Shaping a nanobody against a DUF2147 domain-containing protein

A phenylalanine offers its flat, oily ring from a strand of the target, a DUF2147 domain-containing protein from Hyphomicrobiales. The site also holds a tryptophan and a second phenylalanine, along with loops bearing proline, leucine and asparagine. Everything said here about structure and binding comes from computer predictions, with nothing measured.

The target sequence is: MHRLAIFAVIAAFIMQATPSWAAGRDPWVGEYGINCPKAQCRIEITHTRGKNYHLRFVAADRMNAAKVLCKADIPMVRGRLEFTPSEQYDDGLSGSYKSDPLVWAIRTVVDGSIQFFVNNTKCGRFNMMGEYAPIGD

The starting binder, a nanobody, is: QVKLQESGGGLVQPGGSLRLSCASSVPISDLAITGWYRQAPGKQRELVAGILYSGITNYADSVKGRFTISRDDAKNTVFLQMNSLTTEDTAVYYCNAVRLKRRKLDKYWGQGTQVTVSS

A model of the two together, with the target as the first chain:
Amino acid sequence: MHRLAIFAVIAAFIMQATPSWAAGRDPWVGEYGINCPKAQCRIEITHTRGKNYHLRFVAADRMNAAKVLCKADIPMVRGRLEFTPSEQYDDGLSGSYKSDPLVWAIRTVVDGSIQFFVNNTKCGRFNMMGEYAPIGD
Amino acid sequence: QVKLQESGGGLVQPGGSLRLSCASSVPISDLAITGWYRQAPGKQRELVAGILYSGITNYADSVKGRFTISRDDAKNTVFLQMNSLTTEDTAVYYCNAVRLKRRKLDKYWGQGTQVTVSS
């Protein structure tokens, strides 16, 4: 009985003091922002399981982030991207969305920015393609 | 810079078949995505089929099982085999290509080929 209660308290302390090296384990997971006309736009990348990720694009009102103007939810798979024999990347995300057979993301190691590629599909009036910068935690 | 030329359109009876071709002025091994879109009168242009350099394909629900996209790198040509055609397939069909080079994405369109399915 007492050992289970001690475990619960220890777990709370462990969660509070998680080392920074454990927190940096997945460089893809996070929020990323881009300037977009008359709105605030971002992508949110989460890990689901194994190589499976989820990318959510959100365009929100410039003055009210709770007022969502458009969102798109895109399941993504992490792995090597082979676009052509001369354009290959060792680590990226890929998926499909509506009229686009290939949607992809490439991460820039230096600054953690995300280059997000969408061929023809918009979210409402918003072009989702672009370079997104990390938003703080 | 990339020129796309469609051919193989025409008039066909319902239940018939057609094969569309899209010739590229550059090696199609340089094109990350190639595909076919169509536009019927008074409608928006819509995806029919796409093929990645890797060979992965994607189809609109309305054509799955009837249409097949393929590519022949030696001929610099992408094909759309259209079987079991219906009047709903009547449209102008456009070839589309996406070139990705040094992280820059460029898109190209052909001028279109008419497909008419009528009895």

Numbering runs sequentially along each chain and follows no antibody scheme. At the outset, the binder's CDR1 and CDR2 loops rest on target Phe83, Pro101 and Leu102, its CDR3 loop reaches target Trp104 and Phe117, and its framework meets target Ser99 and Asn120. Each candidate is made from the incumbent, the best design so far, and compared with it.

What happens when the binder's alanine 32 to asparagine in CDR1 is combined with arginine 99 to lysine and lysine 101 to arginine in CDR3? The candidate is predicted to bind much more weakly, and the starting design stays. Binder Ala32 lies against target Phe83, while the two basic residues make little or no contact. A polar amide may suit that ring poorly, but the new complex cannot be placed reliably, so this is a guess.

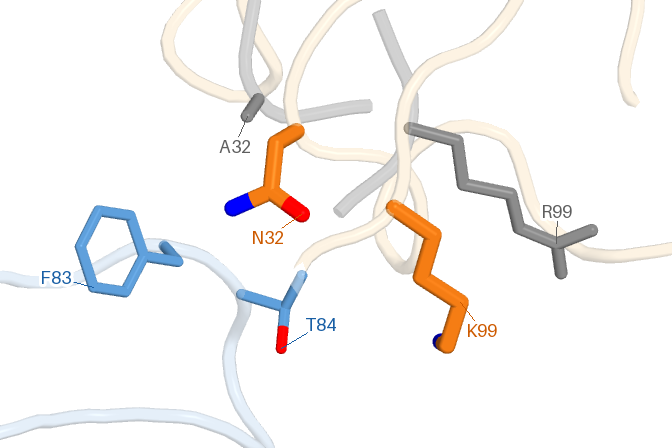
Alanine 32 to asparagine and arginine 99 to lysine near target Phe83 and Thr84, with old side chains gray, new ones orange and target residues blue. Here and below, any dashes link polar atoms that lie close in one sampled model; a bond that most other predictions lack is treated as absent in the text.

How does CDR3 respond to valine 98 to lysine, lysine 101 to arginine and leucine 105 to phenylalanine? Predicted binding is weaker, so none is kept. In the incumbent, binder Val98 touches target Asn119, and binder Leu105 leans on target Trp104 and Phe117. A long, charged lysine could be awkward in the valine's place, though without a dependable model the replacements cannot be told apart.

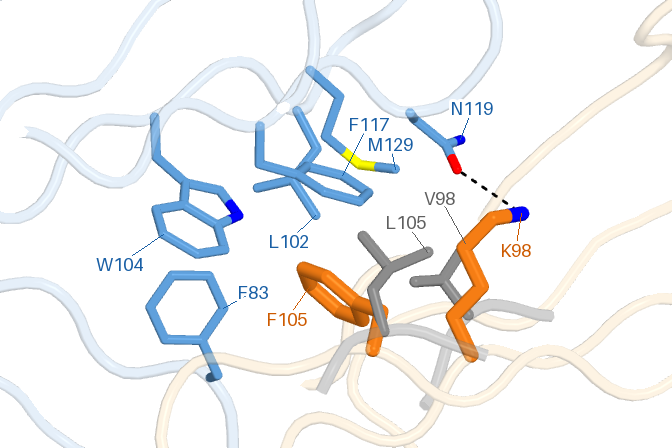
Leucine 105 to phenylalanine and valine 98 to lysine, with target Phe83, Trp104, Phe117 and Asn119.

What if each loop changes, with isoleucine 33 to alanine in CDR1, serine 54 to asparagine in CDR2 and lysine 107 to tyrosine in CDR3? Predicted affinity decreases sharply, and the incumbent stands. Binder Ile33 meets target Leu102, binder Lys107 hydrogen-bonds to target Asn119 and Asn120, and binder Ser54 has no lasting partner. The candidate's placement is uncertain, but shortening a hydrophobic side chain and removing the lysine's amine are both plausible costs.

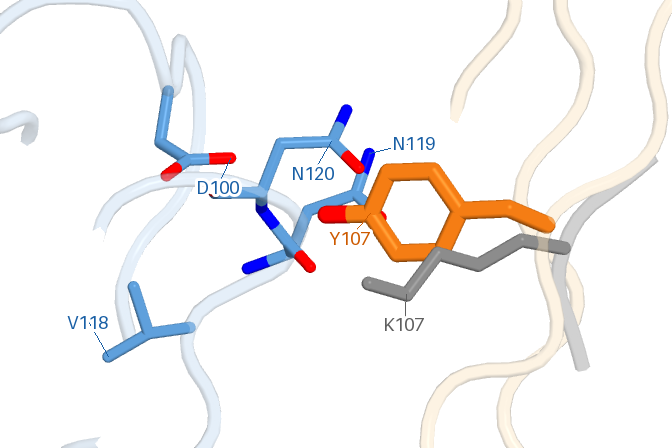
Lysine 107 to tyrosine, laid onto the incumbent's pose, with target Asp100, Asn119 and Asn120.

Does asparagine 58 to serine, alone in CDR2, make a difference? Predicted binding is about the same, and the asparagine stays. Either side chain touches target Pro101. Elsewhere, binder Asn96 gains a hydrogen bond to target Asn119, while binder Tyr37 and Arg103 lose theirs to target Asn120 and Gln115. In this pose, the smaller polar residue seems to serve about equally well.

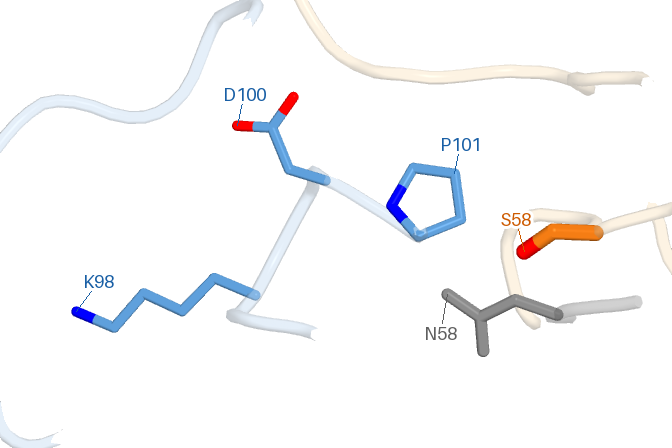
Asparagine 58 to serine, with target Lys98, Asp100 and Pro101.

What comes of alanine 32 to serine, leucine 52 to tyrosine in CDR2 and lysine 101 to proline? This candidate is predicted to bind much more tightly and becomes the incumbent, carrying all three forward. Where binder Leu52 met only target Leu102, the tyrosine covers target Pro101 too. The new serine and proline merely graze the target.

The whole binder also shifts. Its Ile33 moves from target Leu102 to Asn119, its Ile56 reaches target Pro101, and its Asn58 takes over from Tyr37 in bonding to the backbone of target Ser99. Aromatic rings often sit well against proline, making the tyrosine an attractive explanation, although it is not tested alone.

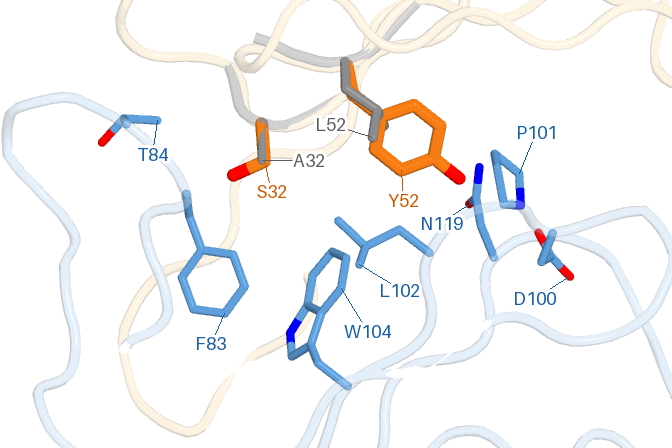
Leucine 52 to tyrosine and alanine 32 to serine, with the old binder laid onto the new pose, near target Phe83, Pro101 and Leu102.

How does the binder fare with isoleucine 56 to threonine and asparagine 58 to serine in CDR2, plus leucine 100 to valine in CDR3? Predicted binding is far weaker, and the candidate is dropped. The threonine loses the isoleucine's contact with target Pro101, and the serine lacks the hydrogen bond to target Ser99. The valine keeps target Phe83 and Trp104 but falls short of Phe117, and binder Arg102 loses its backbone bond to target Glu87. With so much changing, the valine's share is unknown.

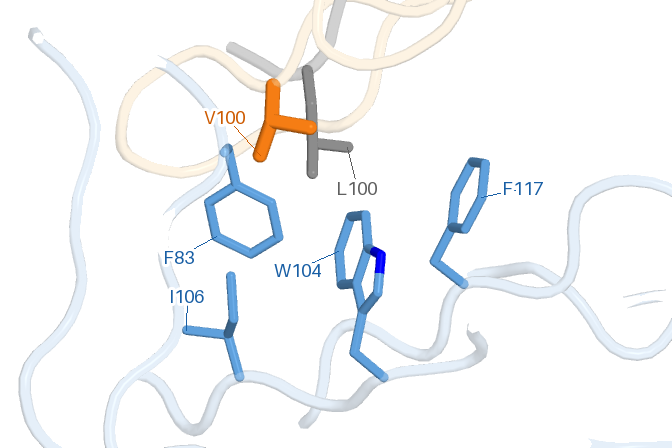
Leucine 100 to valine, with target Phe83, Trp104, Ile106 and Phe117.

What about leucine 31 to phenylalanine and serine 32 to asparagine in CDR1, with arginine 103 to glycine in CDR3? Predicted affinity decreases greatly, leaving the incumbent in place. Both CDR1 positions only brush the target, before and after. Binder Arg103 hydrogen-bonds to target Thr108, whereas the glycine bonds through its backbone to target Gln115. Binder Lys107 also loses its hydrogen bonds to target Asn119, so the flexible glycine may be unsettling more of CDR3.

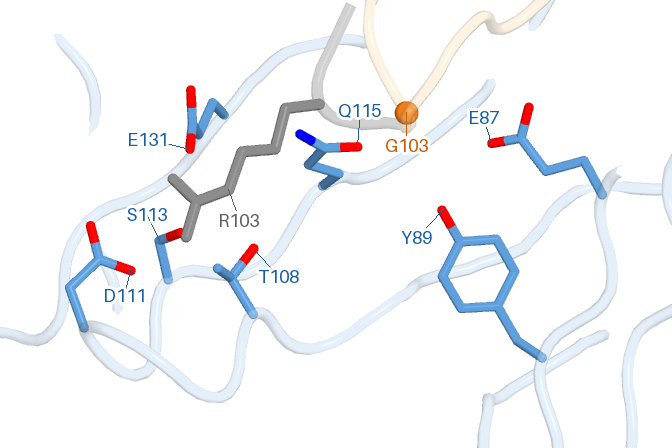
Arginine 103 to glycine, with target Glu87, Tyr89, Thr108 and Gln115.

Where do serine 29 to threonine and serine 32 to arginine in CDR1 lead, together with leucine 100 to tyrosine? The candidate is predicted to bind more weakly and is set aside. The threonine stays peripheral, while the arginine reaches target Phe83 and forms a salt bridge with target Glu87. However, the tyrosine keeps only target Phe117, giving up the leucine's contacts with target Phe83 and Trp104, and binder Arg102 loses its backbone bond to that glutamate. A new salt bridge may not repay the contacts displaced around it.

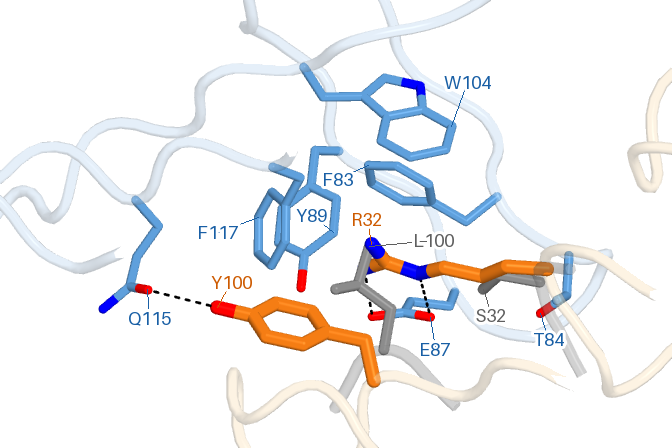
Leucine 100 to tyrosine and serine 32 to arginine, with target Phe83, Glu87, Trp104 and Phe117.

What follows from serine 32 to alanine, tyrosine 52 to leucine and arginine 103 to glycine? Predicted binding is much weaker, and the incumbent remains. The candidate finds no trustworthy position on the target. Binder Ser32 has little contact to lose, so suspicion falls on removing the ring over target Pro101 and Leu102, the arginine's bond to target Thr108, or both.

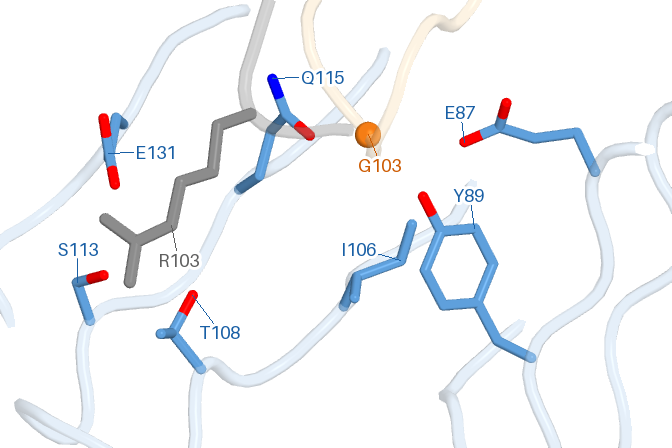
Arginine 103 to glycine, laid onto the incumbent's pose, with target Tyr89, Thr108 and Gln115.

And if tyrosine 52 to leucine comes with leucine 100 to valine and leucine 105 to proline? Predicted affinity decreases steeply, so nothing is retained. In the incumbent, binder Leu105 lies against target Phe117 and Met129. Proline has less reach and constrains the backbone, which could distort CDR3. The binder's ring at 52 is gone as well, and the modelled complex is too uncertain to apportion the loss.

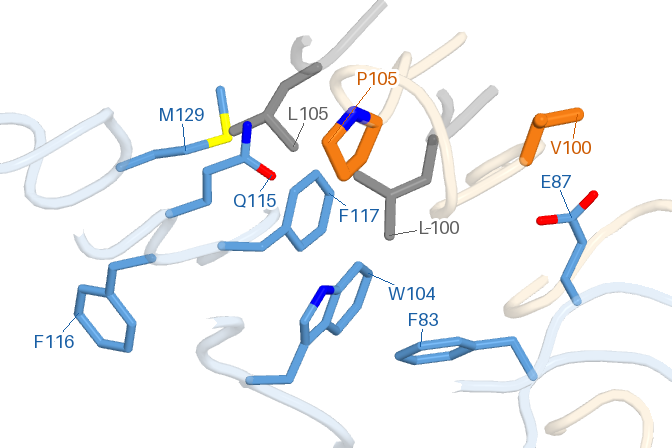
Leucine 105 to proline and leucine 100 to valine, with target Phe83, Trp104, Phe117 and Met129.

What does leucine 105 to phenylalanine do by itself? Predicted affinity is essentially unchanged, and the leucine stays. The ring meets the same partners, target Phe117 and Met129. Apparently there is room for a larger hydrophobic side chain, but here it finds nothing new.

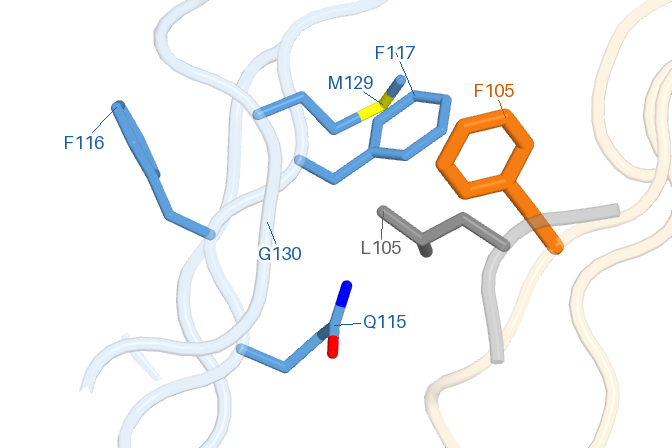
Leucine 105 to phenylalanine, with target Gln115, Phe117 and Met129.

How do tyrosine 53 to threonine in CDR2, and valine 98 to asparagine and arginine 102 to threonine in CDR3, work together? They give a candidate predicted to bind far more weakly, and it is discarded. Binder Tyr53 spreads across target Phe83, Thr84 and Pro85, a span that threonine could hardly cover. Binder Val98 only skims target Asn119, and binder Arg102 bonds to target Glu87 through its backbone. The missing ring is a reasonable suspect, though no reliable structure confirms it.

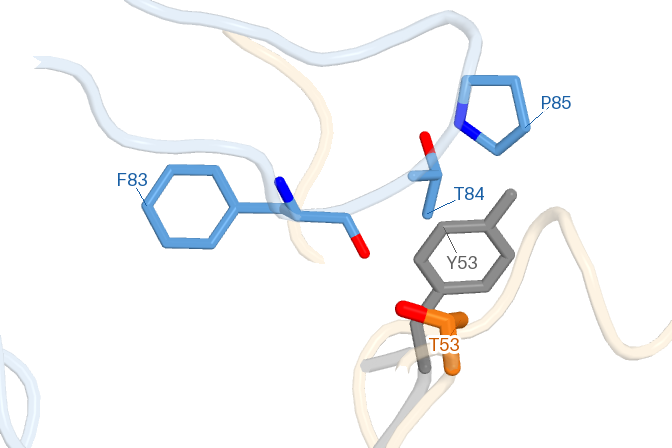
Tyrosine 53 to threonine, laid onto the incumbent's pose, with target Phe83, Thr84 and Pro85.

What is the effect of tyrosine 52 to isoleucine, tyrosine 53 to glutamine and leucine 105 to threonine? Predicted binding is again much weaker, and the incumbent holds. The binder shifts, with its Ile52 meeting target Phe83 instead of Pro101 and Leu102. Its Gln53 hydrogen-bonds to the backbone at target Glu82 and Thr84 but loses Pro85, and its Thr105 has no stable contact. Binder Ile56 and Asn58 also give up contacts with target Pro101 and Ser99, respectively. The new polar bonds seem a poor exchange for the lost hydrophobic surface.

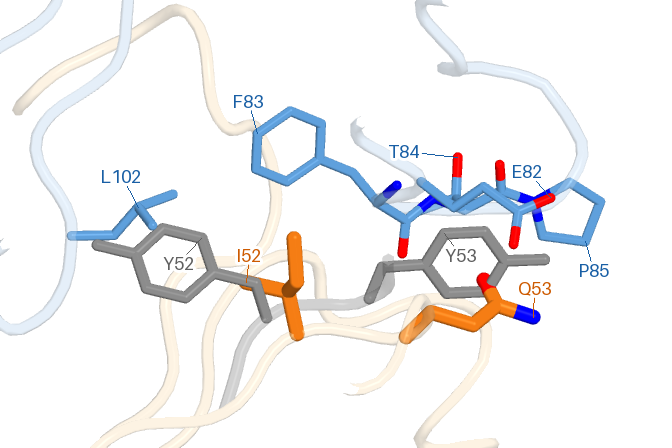
Tyrosine 53 to glutamine and tyrosine 52 to isoleucine, with the old binder laid onto the new pose, near target Glu82, Phe83, Thr84 and Leu102.

What if leucine 105 to phenylalanine is accompanied by serine 32 to alanine and proline 101 to lysine? Predicted binding is stronger, and all three pass into a new incumbent. The alanine and lysine restore starting residues and touch the target only lightly. The phenylalanine leaves target Met129 and nestles among target Phe83, Trp104, Ile106, Gln115 and Phe117. Binder Leu100 cedes target Trp104, and binder Arg103 gains a bond to the backbone of target Arg107.

Since the phenylalanine alone makes no difference, the gain needs at least one of its companions. Perhaps removing the proline lets CDR3 turn the ring toward the aromatic cluster.

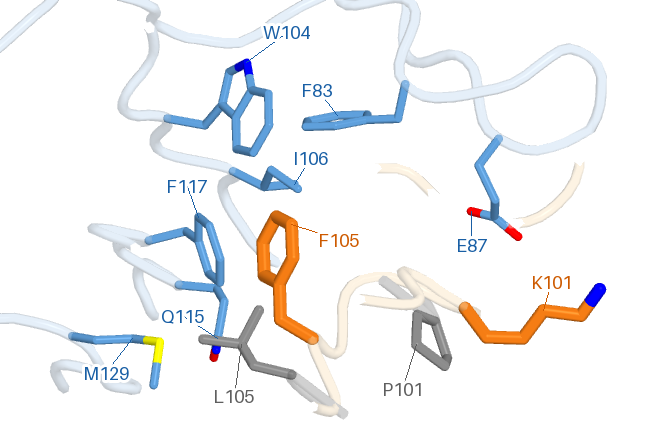
Leucine 105 to phenylalanine and proline 101 to lysine, with target Phe83, Trp104, Ile106 and Phe117.

What does leucine 100 to valine do alone in this setting? Predicted affinity increases, and the valine is kept. The leucine touches target Phe83, Tyr89 and Ile106, whereas the valine touches target Phe83 and Glu87. Binder Ala32 also settles against target Phe83. With the binder's Phe105 now in the cluster, a shorter neighbor may relieve crowding. The earlier valine candidates lack that ring and carry other replacements, which could explain the contrast.

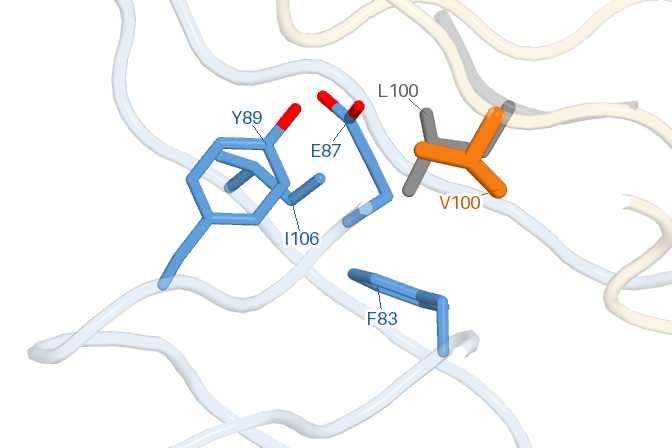
Leucine 100 to valine, with target Phe83, Glu87, Tyr89 and Ile106.

This is the best design overall, with a confidently modelled interface and far stronger predicted binding than the start. Its net replacements are leucine 52 to tyrosine, leucine 100 to valine and leucine 105 to phenylalanine.

Its sequence is: QVKLQESGGGLVQPGGSLRLSCASSVPISDLAITGWYRQAPGKQRELVAGIYYSGITNYADSVKGRFTISRDDAKNTVFLQMNSLTTEDTAVYYCNAVRVKRRKFDKYWGQGTQVTVSS

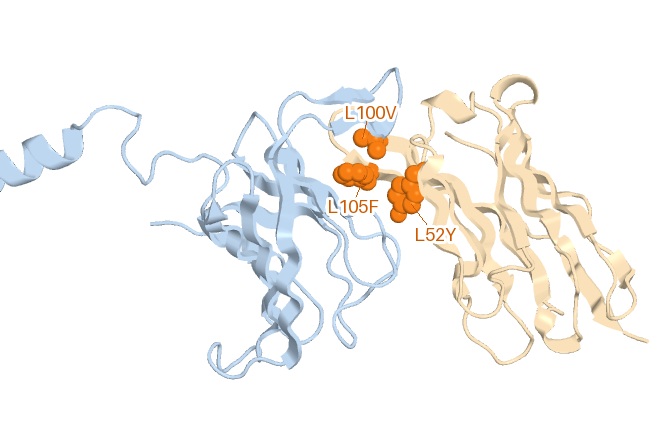
The whole final complex, with the target pale blue, the binder pale orange and side chains that differ from the start as orange spheres.

The predictions favor a binder that covers the target's hydrophobic surface with well-placed rings. That means tyrosine at binder position 52 over target Pro101, Leu102 and Trp104, tyrosine at 53 along target Phe83 to Pro85, and phenylalanine at 105 among target Phe83, Trp104 and Phe117. The last does best with lysine at binder position 101 and compact alanine and valine at 32 and 100. Binder Ile33 and Ile56 extend the nonpolar contact.

Around this core, the favored design keeps polar links from binder Asn58 to target Ser99, Tyr37 to target Asn120, and Lys107 to target Asn119. Its Arg102 and Arg103 bond to target Glu87, Tyr89 and Arg107, and its Lys104 pairs with target Glu131.

On evidence from combined replacements, the predictions disfavor removing either CDR2 tyrosine, bulky residues at binder position 32, tyrosine at 100, glycine at 103, and proline or threonine at 105. They also caution against trading hydrophobic coverage for an extra polar bond.